# Reviewing a minibinder for a Herbaspirillum response regulator

The target is a Herbaspirillum response regulator with a CheY-like receiver domain and a helix-turn-helix DNA-binding domain; the sequence used may cover only one domain.

Target sequence: MDIEQYDIILVEDNHAVAAMTRRALGNHQMADNMKWFEDAEGAEEFFFSQGYAHRKELHPFLILLDLNLPLMSGHDFLEMIKSNEATSHIPVVMFSSSEDQQDIDKSYTLGANGYVVKSSDPKVLMDTVADTGTYWLNRNRPARGGLAAQPGAQS

Starting minibinder, 66 residues: MSLEEIPDILRDLLAALARMLANAGSRNEKRRERARKNFMTFRKFFRILFRQFAEALAEERRRRRR

Predicted structure:
Amino acid sequence: MDIEQYDIILVEDNHAVAAMTRRALGNHQMADNMKWFEDAEGAEEFFFSQGYAHRKELHPFLILLDLNLPLMSGHDFLEMIKSNEATSHIPVVMFSSSEDQQDIDKSYTLGANGYVVKSSDPKVLMDTVADTGTYWLNRNRPARGGLAAQPGAQS
Amino acid sequence: MSLEEIPDILRDLLAALARMLANAGSRNEKRRERARKNFMTFRKFFRILFRQFAEALAEERRRRRR
């Protein structure tokens, strides 16, 4: 299977939230290369069974990850990403309705790069998504997710 | 939000509703339960945006009369 480059990977089971997320990103020209998974199992298969984990040149600038997913939790998937050397450099921002400090603290302990709360107000939700996308795609400087140097181009 | 933005957003939400209803018929109990919770989110978003759309239409009509 051909694997494309994605700017943003969204893991979110709520179709209304996913639609609002895509719209908000699209309003800022950030949705063209967004990949959406409805559950963590699909994302897990994509990364680790289909080989995306080892295609670092195609890795996204951002994973938006819902904490509360129907089967495998967002914390389980976060741990998989951050504990694997092939993927640990990918920024993961939790995208959760939970304001529970225990959920927040656990996310950061597992290596989350940020934690944003999903608002029940559609405008606030869309603004939060746009701000998050803008920072990670346009302002952040990504870590080098592997040190494979091109022949003859070493510093 | 503007009068021209809200209809597209509402259209996206209606498409999302169709997919949520398909999940409500799923044989998987956990997917059915999530679909019910997710419908409450859809309902809240739709109500807020529909009200904003109605208000934008009313304001546009007042501007045209001036």

The target site has a hydrophobic patch formed by Ala16, Val17, Met20, Pro122, Leu125 and Met126. Around it lie the target's polar Asp13, Asn14, His15, Arg23, Glu38, Ser120, Asp121 and Lys123. The binder meets this surface with two helices.

All structures and binding outcomes here are computed rather than measured, so they are best read as plausible estimates. Each design is made from, and compared with, the current lead, initially the starting sequence.

## 1. Arg34 to Glu, Asn38 to Thr, Phe42 to Leu

These edits sit in the binder's second helix. Arg34 forms a salt bridge with target Asp13, Asn38 hydrogen-bonds to target Asp13 and Asn14, and Phe42 grazes target Ala16.

Predicted affinity falls sharply, and no reliable binding mode emerges. Placing glutamate beside target Asp13 probably turns attraction into repulsion, although the other edits may contribute.

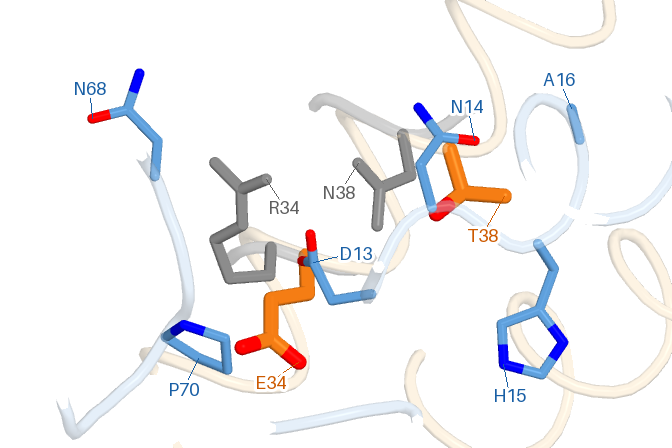
Arg34 to Glu and Asn38 to Thr overlaid on the lead's pose, with old side chains gray, new ones orange, and target residues, including Asp13 and Asn14, blue. Only one of the repeated predictions is pictured each time, with dashes for its possible hydrogen bonds; a bond that most other predictions lack is treated as absent in the text.

## 2. Asn38 to His, Ile48 to Lys

In the second helix, Asn38 bonds to target Asp13 and Asn14, while Ile48 rests on target Pro122.

Predicted binding is essentially unchanged, and the lead stays. His38 keeps a hydrogen bond to target Asp13, and Lys48 still lies against target Pro122, presumably using its hydrocarbon stem in place of isoleucine.

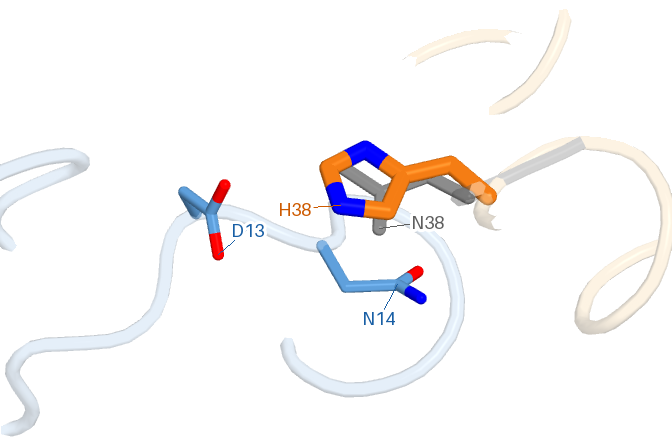
Asn38 to His beside target Asp13 and Asn14.

## 3. Leu13 to Ala, Asn23 to Asp, Phe45 to Tyr

On the first helix, Leu13 covers target Ala16 and Met20, and Asn23 just reaches target His15 and Glu38. Phe45, on the second, sits in the middle of the hydrophobic patch.

This is a much poorer predicted binder that cannot be placed with confidence. Each edit has a plausible cost: alanine removes packing, aspartate approaches the acidic target Glu38, and tyrosine brings a hydroxyl into nonpolar surroundings.

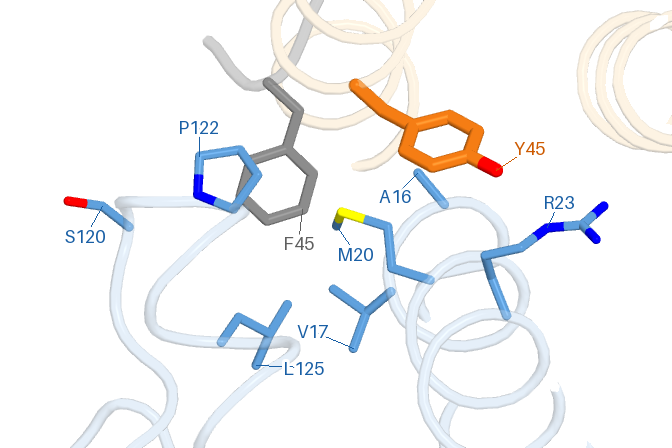
Phe45 to Tyr among target Ala16, Val17, Met20, Pro122 and Leu125.

## 4. Arg34 to Asn, Asn38 to Ser

Arg34 pairs with target Asp13 and also reaches target Pro70 and the Asn68 backbone. Asn38, a turn away, bonds to target Asp13 and Asn14.

The edits are computed to be about neutral and are not kept. Asn34 touches target Asp13 without a salt bridge, Ser38 bonds to the target His15 backbone, and binder Lys30 pairs with target Asp39. The new polar contacts may offset those lost.

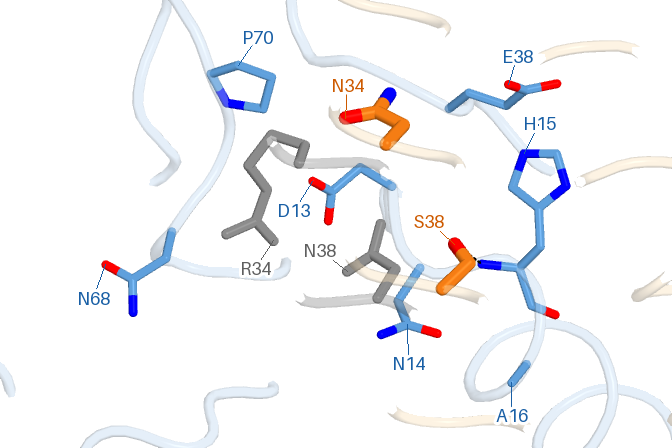
Arg34 to Asn and Asn38 to Ser near target Asp13, Asn14 and His15.

## 5. Asp8 to Trp, Ile9 to Gln

Early in the first helix, Asp8 brushes target Arg23, and Ile9 lies against target Met20, Arg23 and Met126.

Together the edits are expected to hurt. Trp8 leans on target Arg23 and Gln9 still meets both methionines, but a polar amide probably suits them less well than isoleucine does. Binder Met20 also loses contact with target His15.

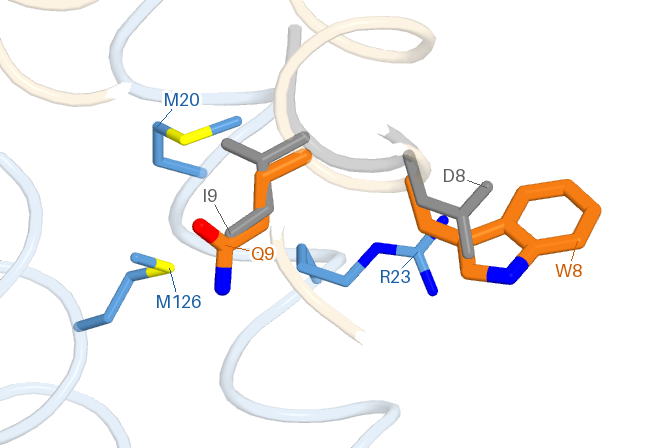
Asp8 to Trp and Ile9 to Gln with target Met20, Arg23 and Met126.

## 6. Leu13 to Phe, Leu49 to Val

From separate helices, Leu13 contacts target Ala16 and Met20, and Leu49 contacts target Pro122.

The pair is computed to be strongly unfavorable, leaving no dependable model of the complex. Both replacements are hydrophobic, so shape is the likely problem: phenylalanine may crowd the patch, while valine may fall short of it.

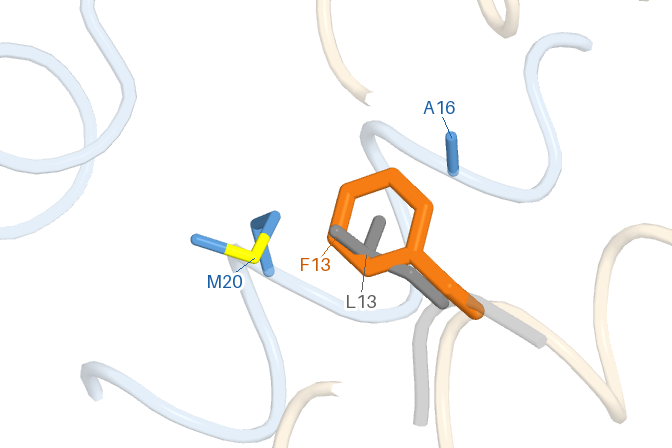
Leu13 to Phe next to target Ala16 and Met20.

## 7. Leu13 to Lys, Arg34 to Glu, Phe45 to Tyr

Binder Leu13 and Phe45 share the surface of target Ala16 and Met20, while Arg34 pairs with target Asp13.

Predicted affinity drops steeply, and the binder's position becomes uncertain. A charge and a hydroxyl in the hydrophobic patch, plus an acid facing an acid, could all be responsible.

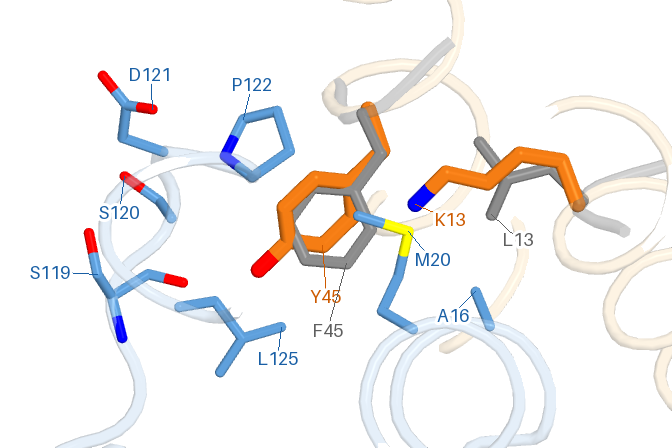
Leu13 to Lys and Phe45 to Tyr overlaid on the lead's pose, near target Ala16, Met20, Pro122 and Leu125.

## 8. Thr41 to Arg, Phe42 to Met, Ile48 to Thr

Along the second helix, Thr41 hydrogen-bonds to target Asn14, Phe42 skims target Ala16, and Ile48 covers target Pro122.

The result is a far poorer predicted binder with no convincing docked arrangement. Arginine may be too long for the space threonine fills, and the other edits may weaken nonpolar packing.

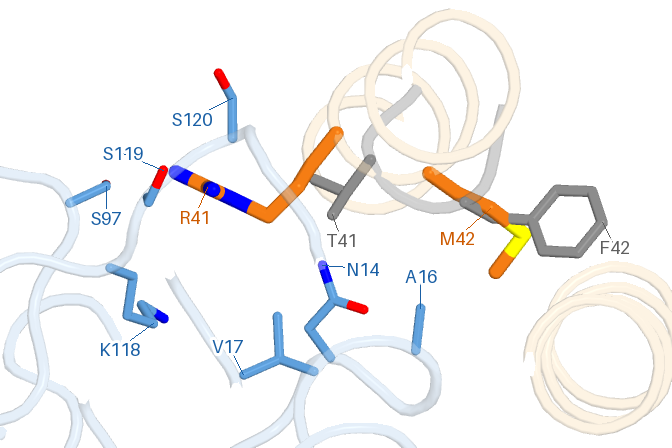
Thr41 to Arg and Phe42 to Met near target Asn14, Ala16, Val17 and Ser120.

## 9. Met20 to Trp, Asn23 to Glu, Leu49 to His

The binder's first helix sets Met20 against target His15 and Asn23 near target Glu38. On its second helix, Leu49 touches target Pro122.

These edits are expected to hurt badly, and the new contacts cannot be reliably assigned. Extra bulk at target His15, repulsion from target Glu38 and added polarity at target Pro122 are all possible causes.

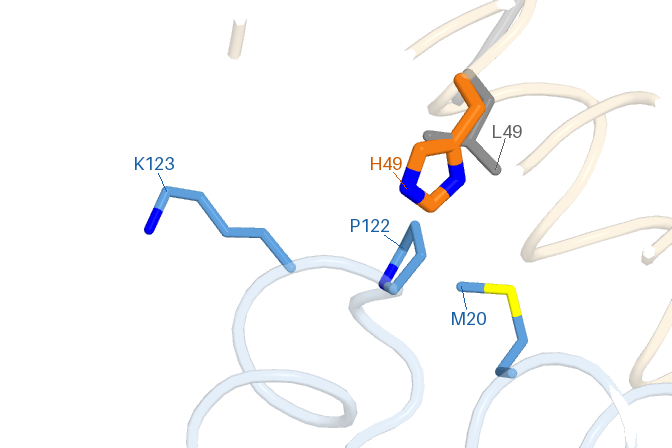
Leu49 to His overlaid on the lead's pose, with target Met20, Pro122 and Lys123.

## 10. Asn23 to Lys, Lys44 to Arg

Asn23 makes only glancing contact with target His15 and Glu38. Lys44, on the second helix, rests against target Ser120.

Predicted affinity rises, and this design becomes the current lead. Lys23 forms a salt bridge with target Glu38, while Arg44 keeps the contact with target Ser120. Nearby, binder Asn38 trades a hydrogen bond to target Asp13 for one to the target His15 backbone. The new charge pair is the likeliest benefit, consistent with the poor showing of designs with acids at binder position 23, though neither edit is tested alone.

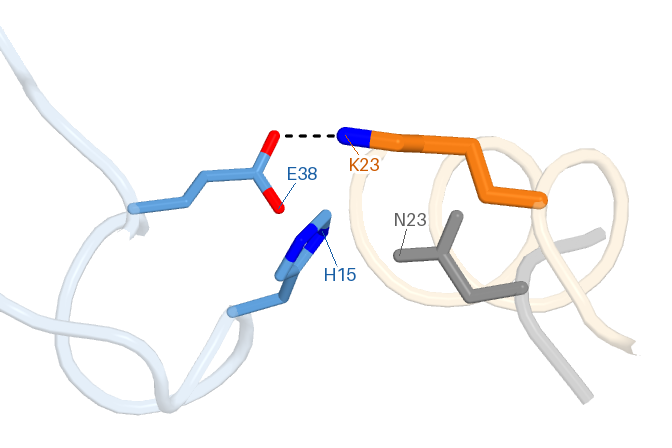
Asn23 to Lys beside target His15 and Glu38, with the earlier binder overlaid on the new pose.

## 11. Arg34 to Gln, Gln52 to Arg

In the new lead, Arg34 forms salt bridges with target Asp13 and Asp66. Farther along the second helix, Gln52 scarcely reaches target Asp121.

The combination is computed to be unfavorable. Arg52 gains a salt bridge with target Asp121, and Gln34 hydrogen-bonds to target Asp13 but has no charge to pair with either acid. That loss may outweigh the gain, though design 4 gives up Arg34 without penalty, so the cause is uncertain.

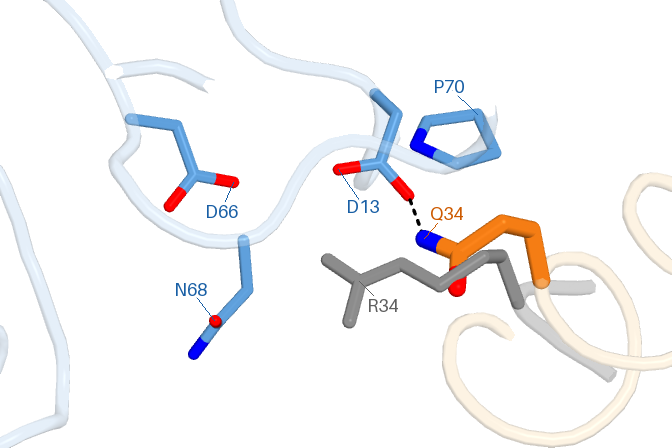
Arg34 to Gln among target Asp13, Asp66, Asn68 and Pro70.

## 12. Asn28 to Glu, Lys30 to Pro, Ile48 to Leu

Asn28, in the loop between the binder's helices, brushes target Leu71. In the second helix, Lys30 touches target Pro70 and Ile48 touches target Pro122.

Predicted affinity falls a long way. Leu48 retains its contact, but Glu28 and Pro30 have no lasting hold on the target. These small contact changes hardly explain the drop; proline may disturb the helix's opening turn.

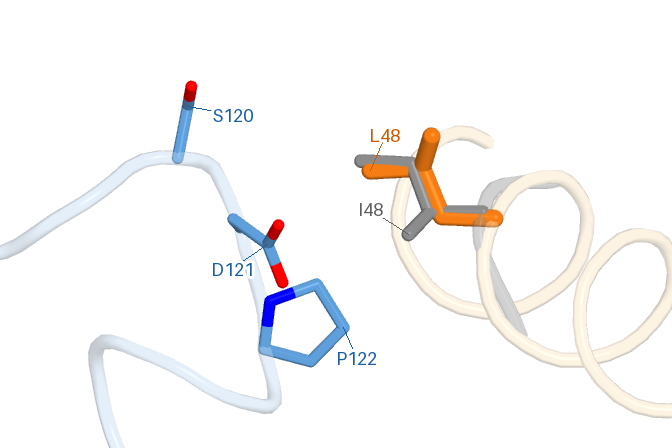
Ile48 to Leu beside target Ser120, Asp121 and Pro122.

## 13. Lys37 to Glu, Thr41 to Ile, Phe45 to Leu

On the second helix, Lys37 grazes target Asn14, Thr41 hydrogen-bonds to it, and Phe45 spans target Ala16, Met20, Pro122 and Leu125.

This design is a much poorer predicted binder. Glu37 makes no stable contact, Ile41 loses the hydrogen bond, and Leu45 stays on the patch but no longer reaches target Ala16. Losing both a polar anchor and the broad aromatic ring is probably costly.

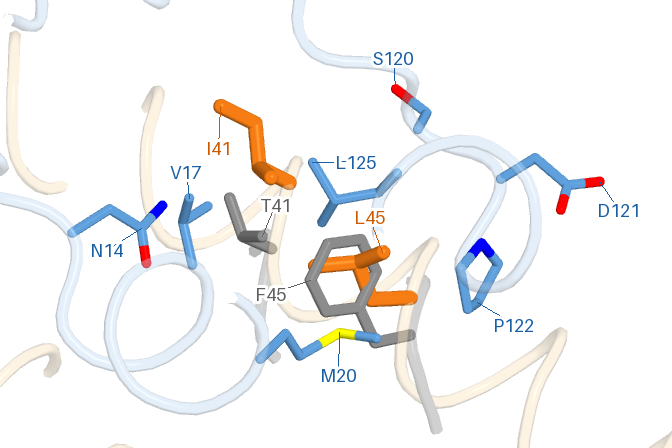
Thr41 to Ile and Phe45 to Leu with target Asn14, Val17, Met20, Pro122 and Leu125.

## 14. Asn28 to Val, Phe42 to Gln

The binder's loop residue Asn28 lies at the edge of target Leu71. In the current lead, Phe42 sits against target His15 and Ala16.

The edits are computed to be highly unfavorable, with no trustworthy placement on the target. Glutamine probably cannot replace the ring's packing, although valine could also strain the loop.

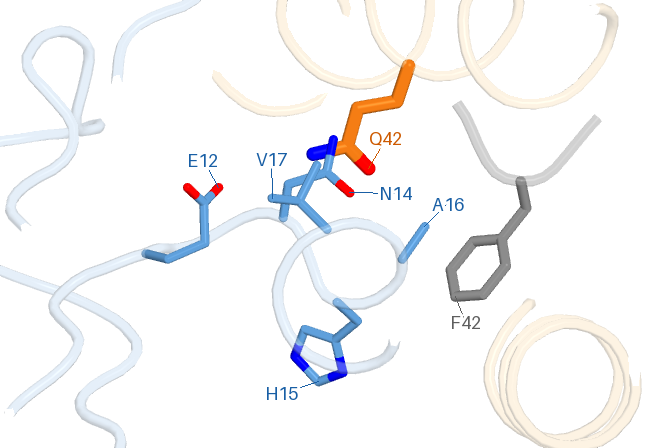
Phe42 to Gln overlaid on the lead's pose, near target Asn14, His15 and Ala16.

## 15. Met20 to Lys, Asn28 to Gln, Phe42 to Tyr

Binder Met20 and Phe42 both contact target His15, Phe42 also meets target Ala16, and Asn28 skims target Leu71.

A large fall in predicted affinity follows, and the complex is poorly defined. The packing around target His15 may have no room for a charge or an added hydroxyl, but the loop edit cannot be excluded.

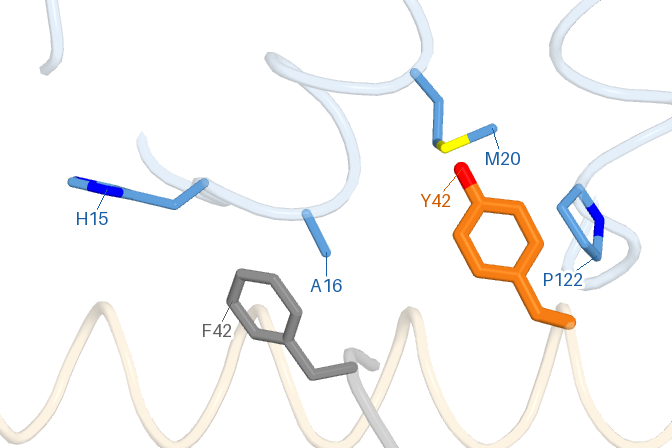
Phe42 to Tyr overlaid on the lead's pose, with target His15, Ala16, Met20 and Pro122.

## 16. Met1 to Asp, Asp8 to Glu, Gln52 to His

Met1, at the binder's tip, touches target Lys123. Asp8 and Gln52, on separate helices, only just reach target Arg23 and Asp121, respectively.

This is a better predicted binder and takes over as the current lead. Glu8 forms a salt bridge with target Arg23, probably thanks to its extra length. His52 hydrogen-bonds to target Asp121 and lies against target Lys123. Asp1 makes no steady contact, but binder Ser2 now bonds to that lysine. Any of these edits may contribute to the gain.

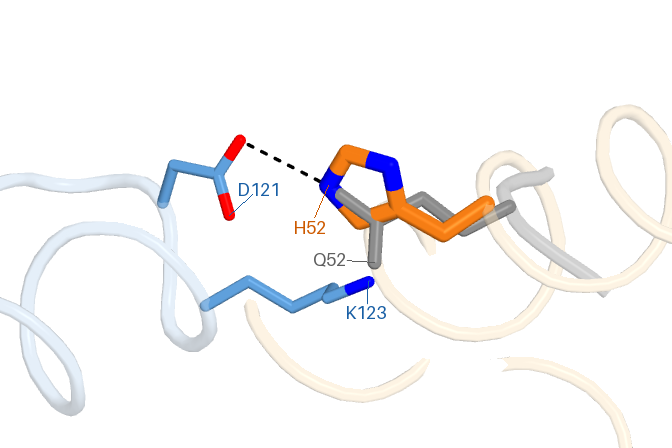
Gln52 to His beside target Asp121 and Lys123.

## 17. Ile9 to Ala, Met20 to Phe, Lys30 to Ala

On the first helix, Ile9 covers target Met20 and Met126, and the binder's own Met20 meets target His15. Lys30, on the second, lightly touches target Pro70 and Leu71.

The edits are expected to hurt and are not kept. Ala9 reaches only target Met126, Phe20 stays on target His15, and Ala30 has no stable contact. Binder Asn38 also loses its bond to the target Asp13 backbone. Thinner coverage of the methionines is a likely cost, in keeping with design 5.

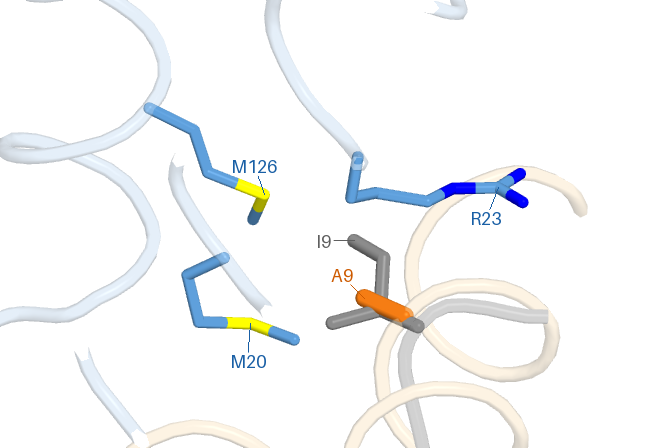
Ile9 to Ala with target Met20, Arg23 and Met126.

## The final design and what the target wants

Design 16 is the best overall and a far better predicted binder than the start. It carries Asn23 to Lys and Lys44 to Arg from design 10, plus Met1 to Asp, Asp8 to Glu and Gln52 to His. Its interface is modelled with confidence.

Final sequence: DSLEEIPEILRDLLAALARMLAKAGSRNEKRRERARKNFMTFRRFFRILFRHFAEALAEERRRRRR

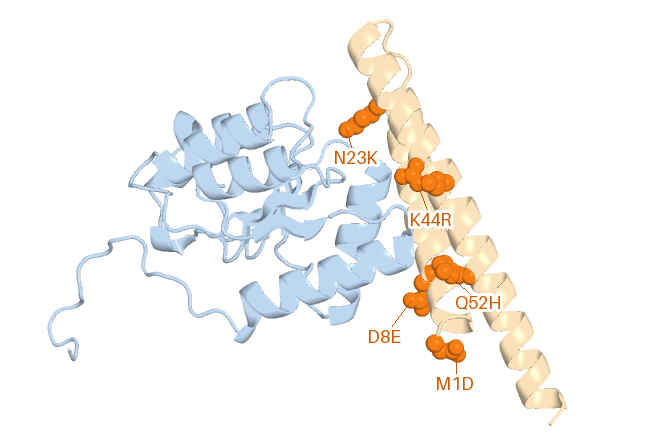
The final complex, with the target pale blue, the binder pale orange, and side chains that differ from the start as orange spheres.

The predictions favor a closely fitted nonpolar center: binder Phe45 on the hydrophobic patch, Ile9 and Leu13 over target Met20, Ile48 and Leu49 on target Pro122, and binder Met20 and Phe42 against target His15. Beside it, they favor hydrogen-bonding side chains at binder positions 38 and 41, facing target Asp13 through His15. There is some latitude, since designs with histidine or serine at 38, or lysine at 48, hold level.

At the rim, the predictions favor complementary partners with enough reach: Lys23 for target Glu38, Glu8 and Asp12 for target Arg23, and His52 for target Asp121. Binder Arg34 is reasonable to keep, though its salt bridges appear dispensable and the final model shows it only against target Pro70.

Because every design combines edits, advice on single positions is an inference. With that caution, the predictions argue against acids at binder positions 23 and 34, proline at 30, loss of the small hydroxyl side chain at 41, and changes in size or polarity at 9, 13, 42, 45 and 49.